# Substitution trials on a nanobody against a peptidase M15C domain-containing protein

The target was a peptidase M15C domain-containing protein, possibly a single domain of it.

Target sequence: MKLSEKRALFTQLLAQLILWAGTQDRVSVALDQVKRTQAEADANAKSGAGIRNSLHLLGLAGDLILYKDGKYMDKSEDYKFLGDYWKSLHPLCRWGGDFKSRPDGNHFSLEHEGVQ

Starting nanobody: QVQLVESGGGLVQAGGSLRLSCAASGRTDGTLAMGWFRQAPGKEREFVAVVVVIGDSTDYAHSVKGRFTISRDNAKNTVYLQMNSLKPEDTAVYYCAVALLLEGGFIKVYWGQGTQVTVSS

Here is the predicted structure of the unmutated complex.
Amino acid sequence: MKLSEKRALFTQLLAQLILWAGTQDRVSVALDQVKRTQAEADANAKSGAGIRNSLHLLGLAGDLILYKDGKYMDKSEDYKFLGDYWKSLHPLCRWGGDFKSRPDGNHFSLEHEGVQ
Amino acid sequence: QVQLVESGGGLVQAGGSLRLSCAASGRTDGTLAMGWFRQAPGKEREFVAVVVVIGDSTDYAHSVKGRFTISRDNAKNTVYLQMNSLKPEDTAVYYCAVALLLEGGFIKVYWGQGTQVTVSS
């Protein structure tokens, strides 16, 4: 699969996830367009997060922010229902809550050349 | 602030065709995606088809791929679902959905009232 085709697939699947989230009672989502904390920026610079950042740059990863009853959800386990749905959409779908060393429940991606 | 009105549902024999329409009105600037979901009695609302507005790329549930086609008319803010080779399993209420990107990255999903599709054997 060409990178351009994979980018289109990612966008289609993310749209499916977003619309599906709209079927869930008392659930709303946002794209992560709020400013990142300095701690997140520093952690990304010193951890494997730089690898996940490369998928973001390729258009193969995105982050969602989950609200339930207007309350910001901050634990990876809170995102599991989104993660499970995401993984059901395609064999290449990866959910950050499954990551071994640093679970990141708001992260949704397509695996590319061994990177998640 | 967005209203969605579905039309085109009805009763059709297996093997037949229907075309659903969903007209969006109100403030539609920032529309990310438009799609169709369906719900059979006693089941959860399930994905059918989506079109991503930028690039007009489409995707389908496996159960409808090759039989259903989603399209849209940008000038009319309308999304369509052409349903061919209909099966009794396609019997459901079909809902139009629109995802709108708002300030701060928030996304609002709007739903129509639904239109009934019944496929008789």
């Amino acid at each position: 699969m060409k990178l351009s085709e994979k980018r289109a697939l990612f966008t289609q699947l993310l749209a499916q996830l977003i619309l599906w989230a709209g079927t869930q009672d008392r659930v709303s989502v946002a794209l992560d367009q709020v400013k990142r904390t300095q701690a997140e920026a520093d952690a990304n610079a010193k951890s494997g997060a730089g690898i996940r950042n490369s998928l973001h740059l390729l258009g193969l990863a995105g982050d969602l922010i989950l609200y339930k009853d207007g309350k910001y959800m901050d634990k990876s386990e809170d995102y599991k229902f989104l993660g499970d749905y995401w993984k059901s959409l395609h064999p290449l779908c990866r959910w950050g809550g499954d990551f071994k060393s640093r679970p990141d429940g708001n992260h949704f991606s397509l695996e590319h050349e061994g990177v998640q | 602030q967005v209203q969605l009105v579905e039309s085109g549902g009805g009763l059709v024999q297996a093997g037949g065709s229907l075309r659903l329409s969903c007209a969006a009105s109100g403030r539609t600037d920032g529309t990310l995606a438009m799609g169709w979901f369906r719900q059979a009695p006693g089941k959860e609302r399930e994905f059918v088809a989506v079109v991503v507005v930028i690039g007009d790329s489409t995707d389908y549930a496996h159960s409808v791929k090759g039989r259903f086609t989603i399209s849209r008319d940008n000038a009319k803010n309308t999304v369509y679902l052409q349903m061919n080779s209909l099966k009794p399993e396609d019997t459901a209420v079909y809902y139009c959905a629109v995802a709108l990107l708002l300030e701060g990255g928030f996304i609002k999903v709007y739903w129509g009232q639904g239109t009934q599709v019944t496929v008789s054997s």

The site comprised a helical face of the target from A8 to T23, the adjoining strand from S28 to L31, and nearby Q33 and Y67. Numbering is sequential along each chain rather than by an antibody scheme.

All structures and binding outcomes here were computed, and none was measured. Each trial modified the reference, the best design up to that point, and was compared with it. Residues belong to the nanobody unless marked as the target's.

## Trial 1

G35W, A99L and G105L together appeared highly detrimental to predicted binding. G35 and A99 had grazed target L19, while G105 had formed a backbone hydrogen bond with target L31. The variant could not be placed reliably, so crowding by the larger side chains was only a possible explanation.

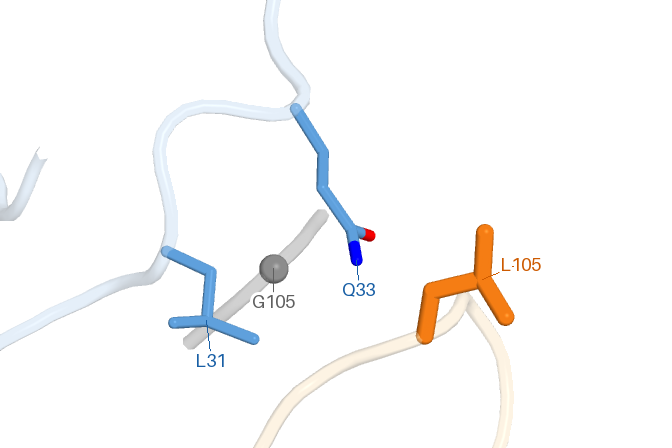
G105L laid onto the reference pose near target L31 and Q33, with the old residue gray, the new one orange and target residues blue. Here and below, any dashes link polar atoms that lie close in one sampled model; the text goes by what most predictions agree on, which may be fewer bonds.

## Trial 2

There was reason to expect that A33W with V52S made binding much weaker. A33 had lain near target A15 and L19, and V52 against target T11 and Q12. The nanobody now adopted a different pose, with W33 hydrogen-bonded to the target L89 backbone and S52 to target H90. Tryptophan may not have fitted the original arrangement.

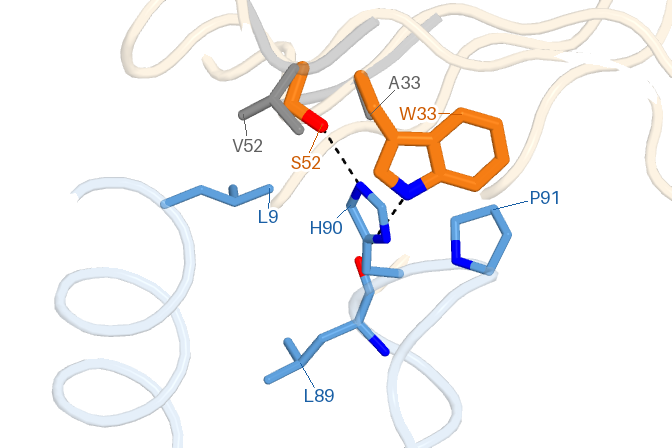
A33W and V52S near target L9, L89, H90 and P91, with the old binder laid onto the new pose.

## Trial 3

Note: G105E with I107V was expected to weaken the complex. Both backbone hydrogen bonds to the target strand survived, but the shorter V107 lost its packing against target V29. E105 rested on target L31 and brought a negative charge close to target D32, suggesting repulsion.

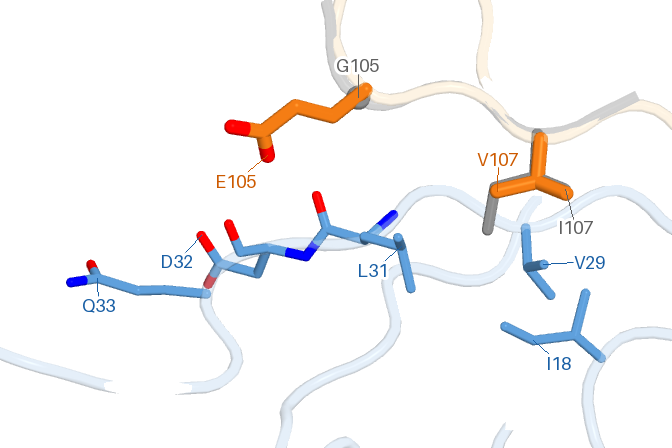
G105E and I107V with target I18, V29, L31, D32 and Q33.

## Trial 4

Tried L101H with F106L; binding held about steady, per model. Position 101 remained at the fringe of the interface. L106 only brushed target A30 and Y67, where phenylalanine had packed, while V109 gained contact with target I18. The aromatic ring seemed dispensable, but the starting design remained the reference.

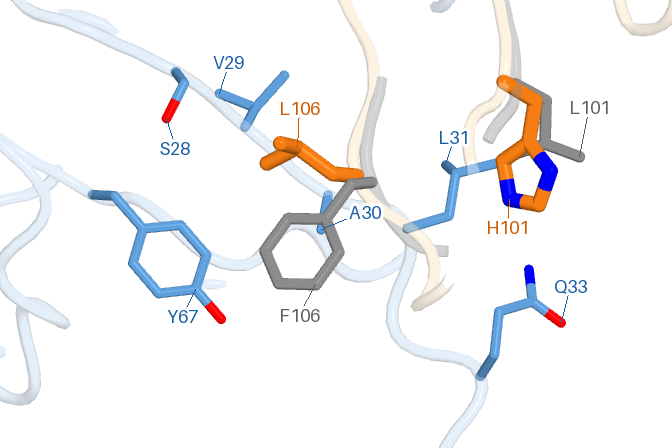
L101H and F106L with target S28 to L31, Q33 and Y67.

## Trial 5

According to the prediction, V52S with V109Y made the binder much worse at holding the target. Serine gave up valine's packing against target T11 and Q12. Y109 hydrogen-bonded to the target I18 backbone, but the bonds from D59 to target Q16 and from W111 to target G22 disappeared, as did I107's contact with target L31. The ring may have displaced its neighbors.

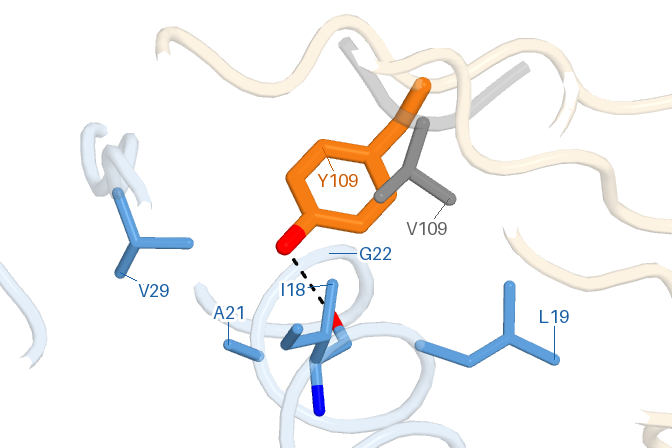
V109Y with target I18, L19, A21, G22 and V29.

## Trial 6

V52I with S57L appeared strongly detrimental to modelled binding. Both positions kept their partners, with I52 also reaching target A15 and L57 reaching target A8. These added contacts did not explain the decline.

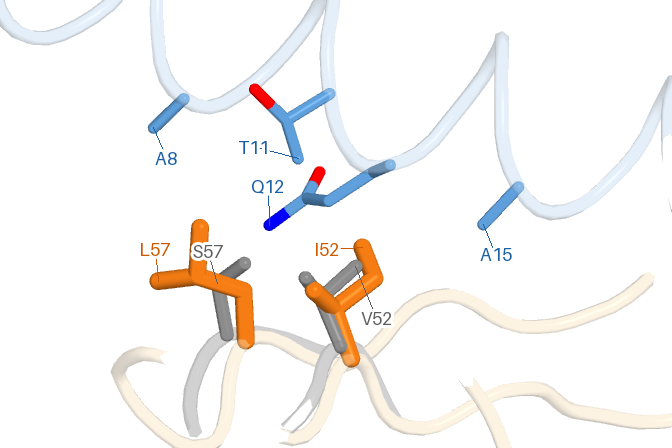
V52I and S57L with target A8, T11, Q12 and A15.

## Trial 7

There was reason to expect that A97V with V98H made binding far weaker. V97 pressed against target L19 and T23, while position 98 stayed marginal. F37 lost target T23, and W111 lost both its packing and its hydrogen bond at target G22. The extra bulk plausibly pushed the framework off the helix.

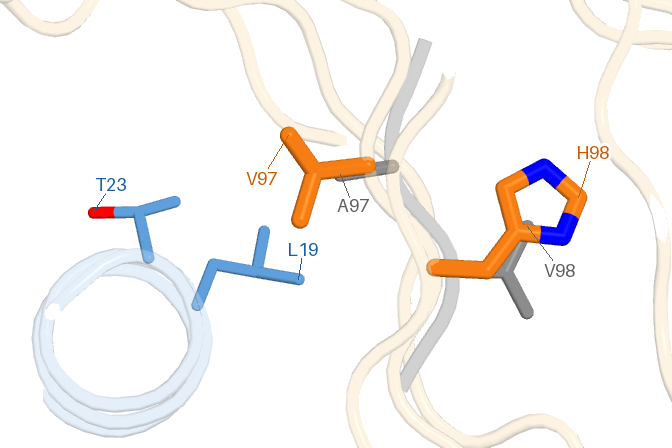
A97V and V98H with target L19 and T23.

## Trial 8

Note: V50I with F106A was expected to weaken the complex. I50 extended its reach from target L19 to A15 and Q16, but V52 lost target T11 and S57 lost target Q12. Alanine at 106 no longer reached target Y67. Either loss could have outweighed the new packing, which included some elsewhere in CDR3.

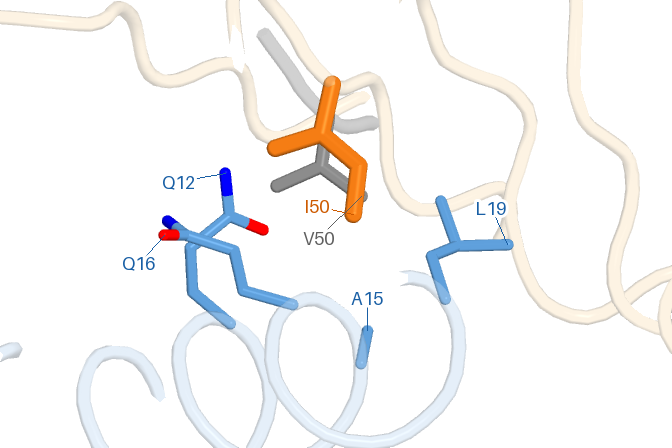
V50I with target Q12, A15, Q16 and L19.

## Trial 9

Tried G105Y with V109W; binding dropped sharply, per model. G105 had paired with the target strand, and V109 had sat against target L19 and G22. No dependable pose emerged, perhaps because these close approaches left too little room for aromatic rings.

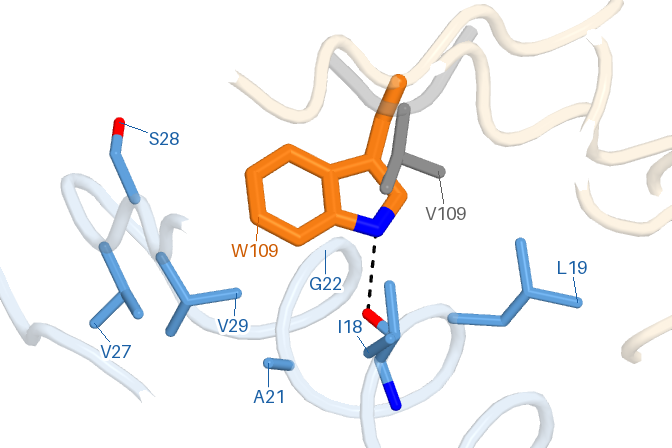
V109W with target I18, L19, G22 and V27 to V29.

## Trial 10

According to the prediction, M34W, V50Y and T58V left the binder far worse at holding the target. V50 had packed against target L19, whereas M34 and T58 had hardly met the target. With the variant's placement uncertain, contacts could not identify a cause.

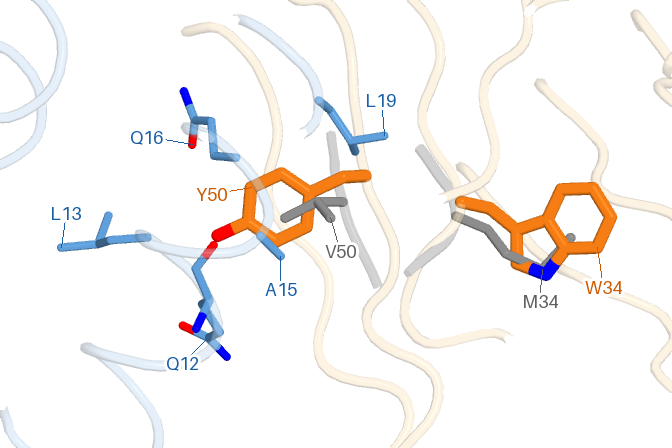
M34W and V50Y with target Q12, L13, A15, Q16 and L19.

## Trial 11

L32Y with L101E appeared beneficial to predicted binding. L32, in CDR1, had made no lasting contact, but tyrosine reached target A15 and I18. E101 only skimmed target L31 and Q33. Covering a nonpolar patch with the ring was a plausible source of the gain, although neither substitution was tested alone. Both entered the reference.

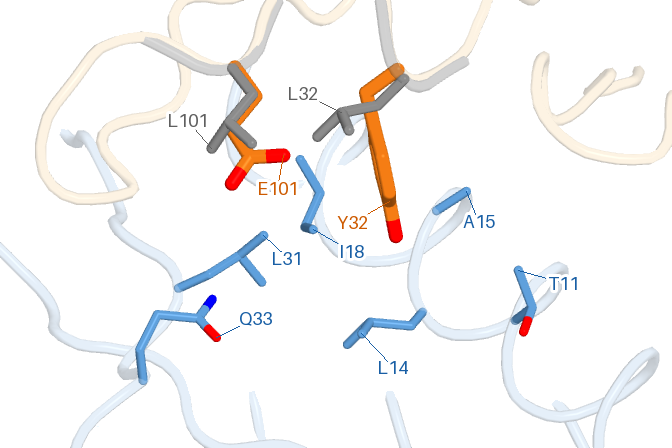
L32Y and L101E with target T11, L14, A15, I18, L31 and Q33.

## Trial 12

There was reason to expect that S57L with F106L made binding stronger. Position 57 moved from target Q12 to A8 and T11, whose methyl groups suit leucine, and V52 picked up target Q12. L106 kept target Y67 but released target A30. Both were carried forward. Neither had produced a gain in trials 4 and 6, suggesting that accompanying residues mattered.

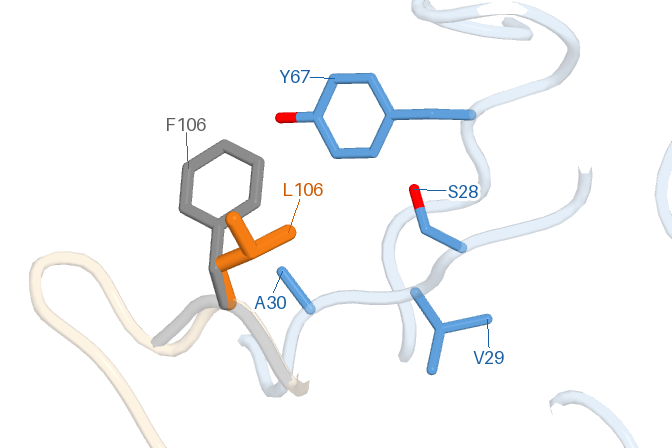
F106L with target S28, V29, A30 and Y67.

## Trial 13

Note: I54E, D59G and K108R were together expected to strengthen the complex. Positions 54 and 108 had no stable target contact before or after, and glycine gave up D59's hydrogen bonds to target Q12 and Q16. The contacts did not explain the gain, though partly burying a carboxylate can cost more than its hydrogen bonds repay. All three joined the reference.

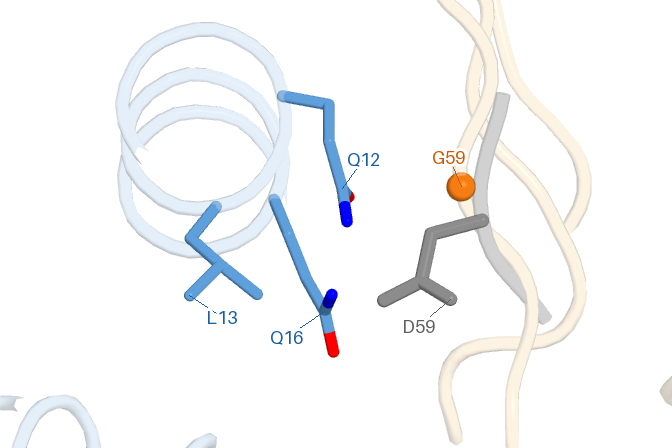
D59G with target Q12, L13 and Q16.

## Trial 14

Tried Y32W, G59I and G105T; binding fell steeply, per model. W32 reached target L14 but lost target L31, which Y32 touched in this reference. I59 packed against target Q12 and L13. T105 lost the backbone bond to target L31, and I107 stopped packing against target V29, so disturbed strand pairing may have contributed.

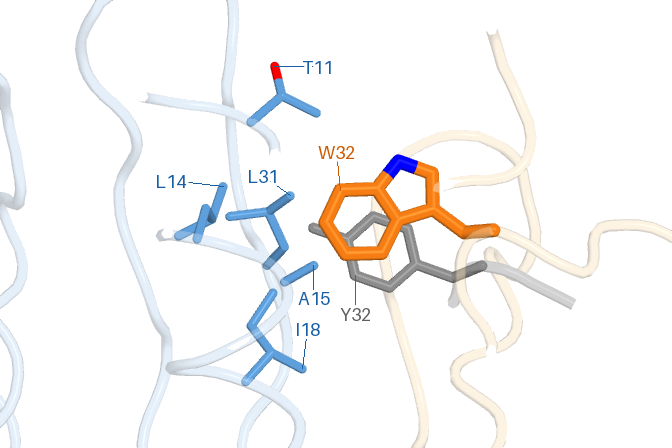
Y32W with target T11, L14, A15, I18 and L31.

## Trial 15

According to the prediction, G104N with V109I made the binder little better or worse at holding the target. Position 104 went from faint contact to nothing steady, and I109 exchanged target G22 for I18 and L19. A modest aliphatic enlargement seemed tolerable there. The reference was kept.

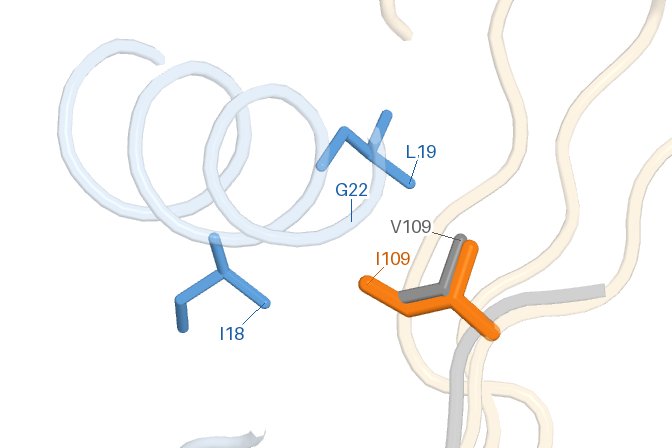
V109I with target I18, L19 and G22.

## Trial 16

L57R, G59D and L106F appeared highly detrimental to computed binding. R57 kept target A8 but lost T11, the restored D59 met target Q12 without hydrogen bonding, and F106 regained target A30. Placing charged groups against the helix without polar partners may have been costly.

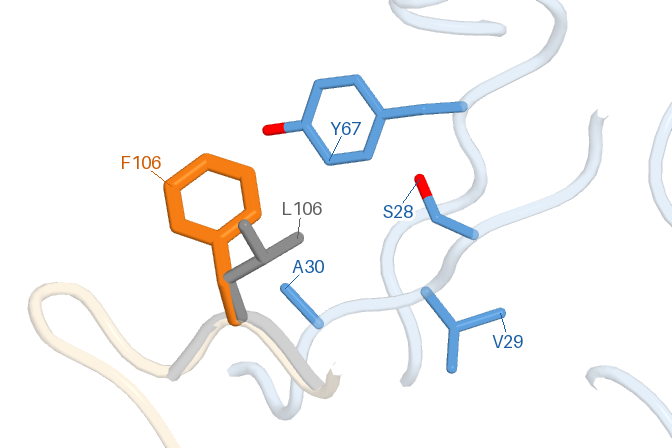
L106F with target S28, V29, A30 and Y67.

## Trial 17

There was reason to expect that L57H with I107V made binding neither appreciably stronger nor weaker. H57 preserved the contacts with target A8 and T11. V107 lost its packing against target V29 but kept the backbone bond. This hinted that G105E had been the greater liability in trial 3, although the backgrounds differed. Neither substitution was retained.

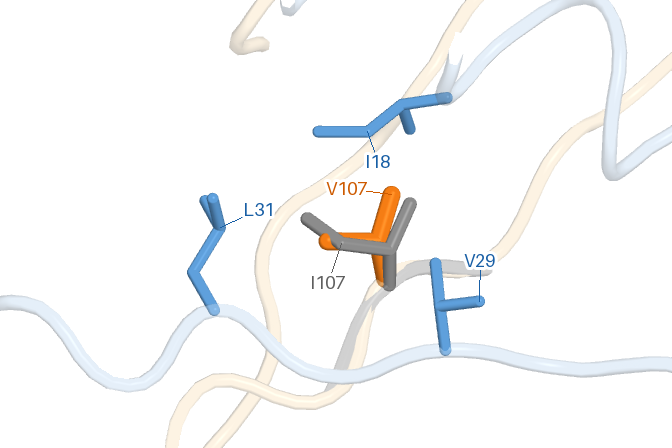
I107V with target I18, V29 and L31.

## Trial 18

Note: Y32V, G59D and L106F were expected to weaken the complex. Valine lost tyrosine's contacts with target A15, I18 and L31. D59 recovered its hydrogen bonds to target Q12 and Q16, and F106 regained target A30. Those bonds might explain why the decline was milder than in trial 16, but the other substitution also differed.

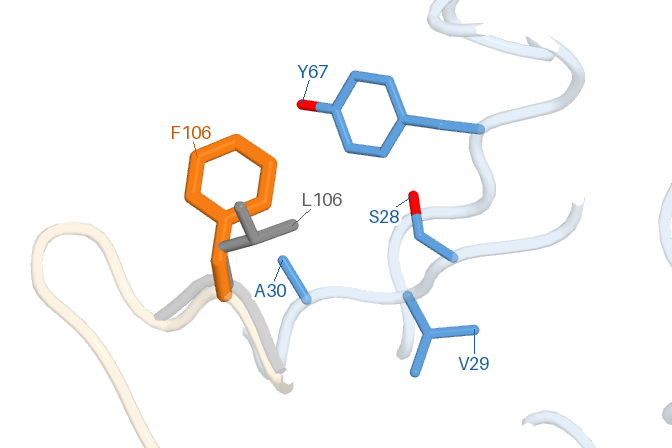
L106F beside target S28 to A30 and Y67.

## Trial 19

Tried L57Y with G105N; binding stayed roughly level, per model. Y57 covered target A8 and T11 as leucine had, N105 kept the backbone bond to target L31, and V109 gained target L19. Glycine thus seemed nonessential at 105. The reference was unchanged.

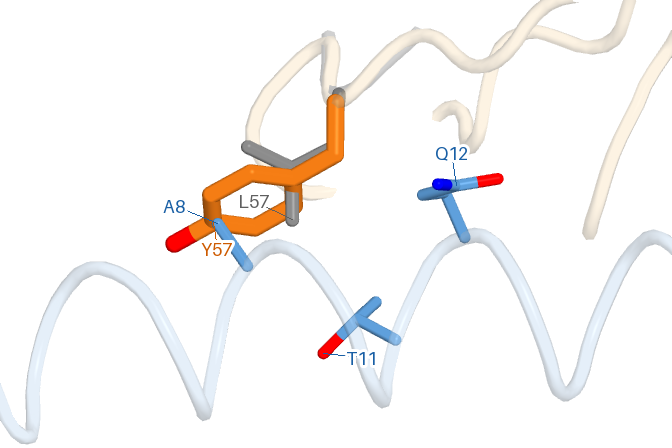
L57Y with target A8, T11 and Q12.

## Final design

The best design was that of trial 13, carrying L32Y, I54E, S57L, D59G, L101E, F106L and K108R. It was predicted to bind far better than the starting nanobody, with a confidently modelled interface in which E101 hydrogen-bonded to target Q33.

Final sequence: QVQLVESGGGLVQAGGSLRLSCAASGRTDGTYAMGWFRQAPGKEREFVAVVVVEGDLTGYAHSVKGRFTISRDNAKNTVYLQMNSLKPEDTAVYYCAVALELEGGLIRVYWGQGTQVTVSS

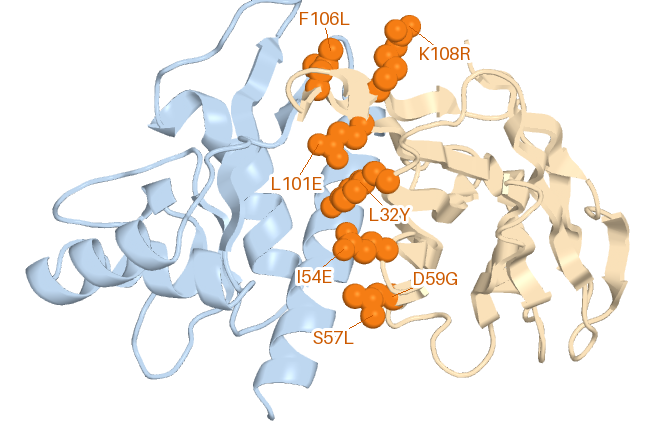
The final complex, with the target pale blue, the binder pale orange and side chains that differ from the start as orange spheres.

## What the target wants from a binder

The predictions favored a CDR3 paired with the target strand, through backbone bonds from 105 to target L31 and from 107 to target V29. Glycine or asparagine suited 105, and isoleucine or valine suited 107. Leucine at 106 sufficed to reach target Y67.

Along the helix, they favored tyrosine at 32 over target A15 and I18, valines at 50 and 52, and valine or isoleucine at 109. Leucine, histidine or tyrosine at 57 covered target A8 and T11, and the best design had glycine at 59. Framework residues F37, F47 and W111 covered the stretch from target Q16 to T23.

The predictions disfavored variants with added bulk at 33 to 35, 50, 97 or 99, aromatic rings at 109, arginine at 57, or glutamate at 105 near target D32. Because substitutions always came in groups, these individual preferences remained inferences. Extra contacts were no assurance of better predicted binding, particularly when the strand pairing or the W111 hydrogen bond was lost.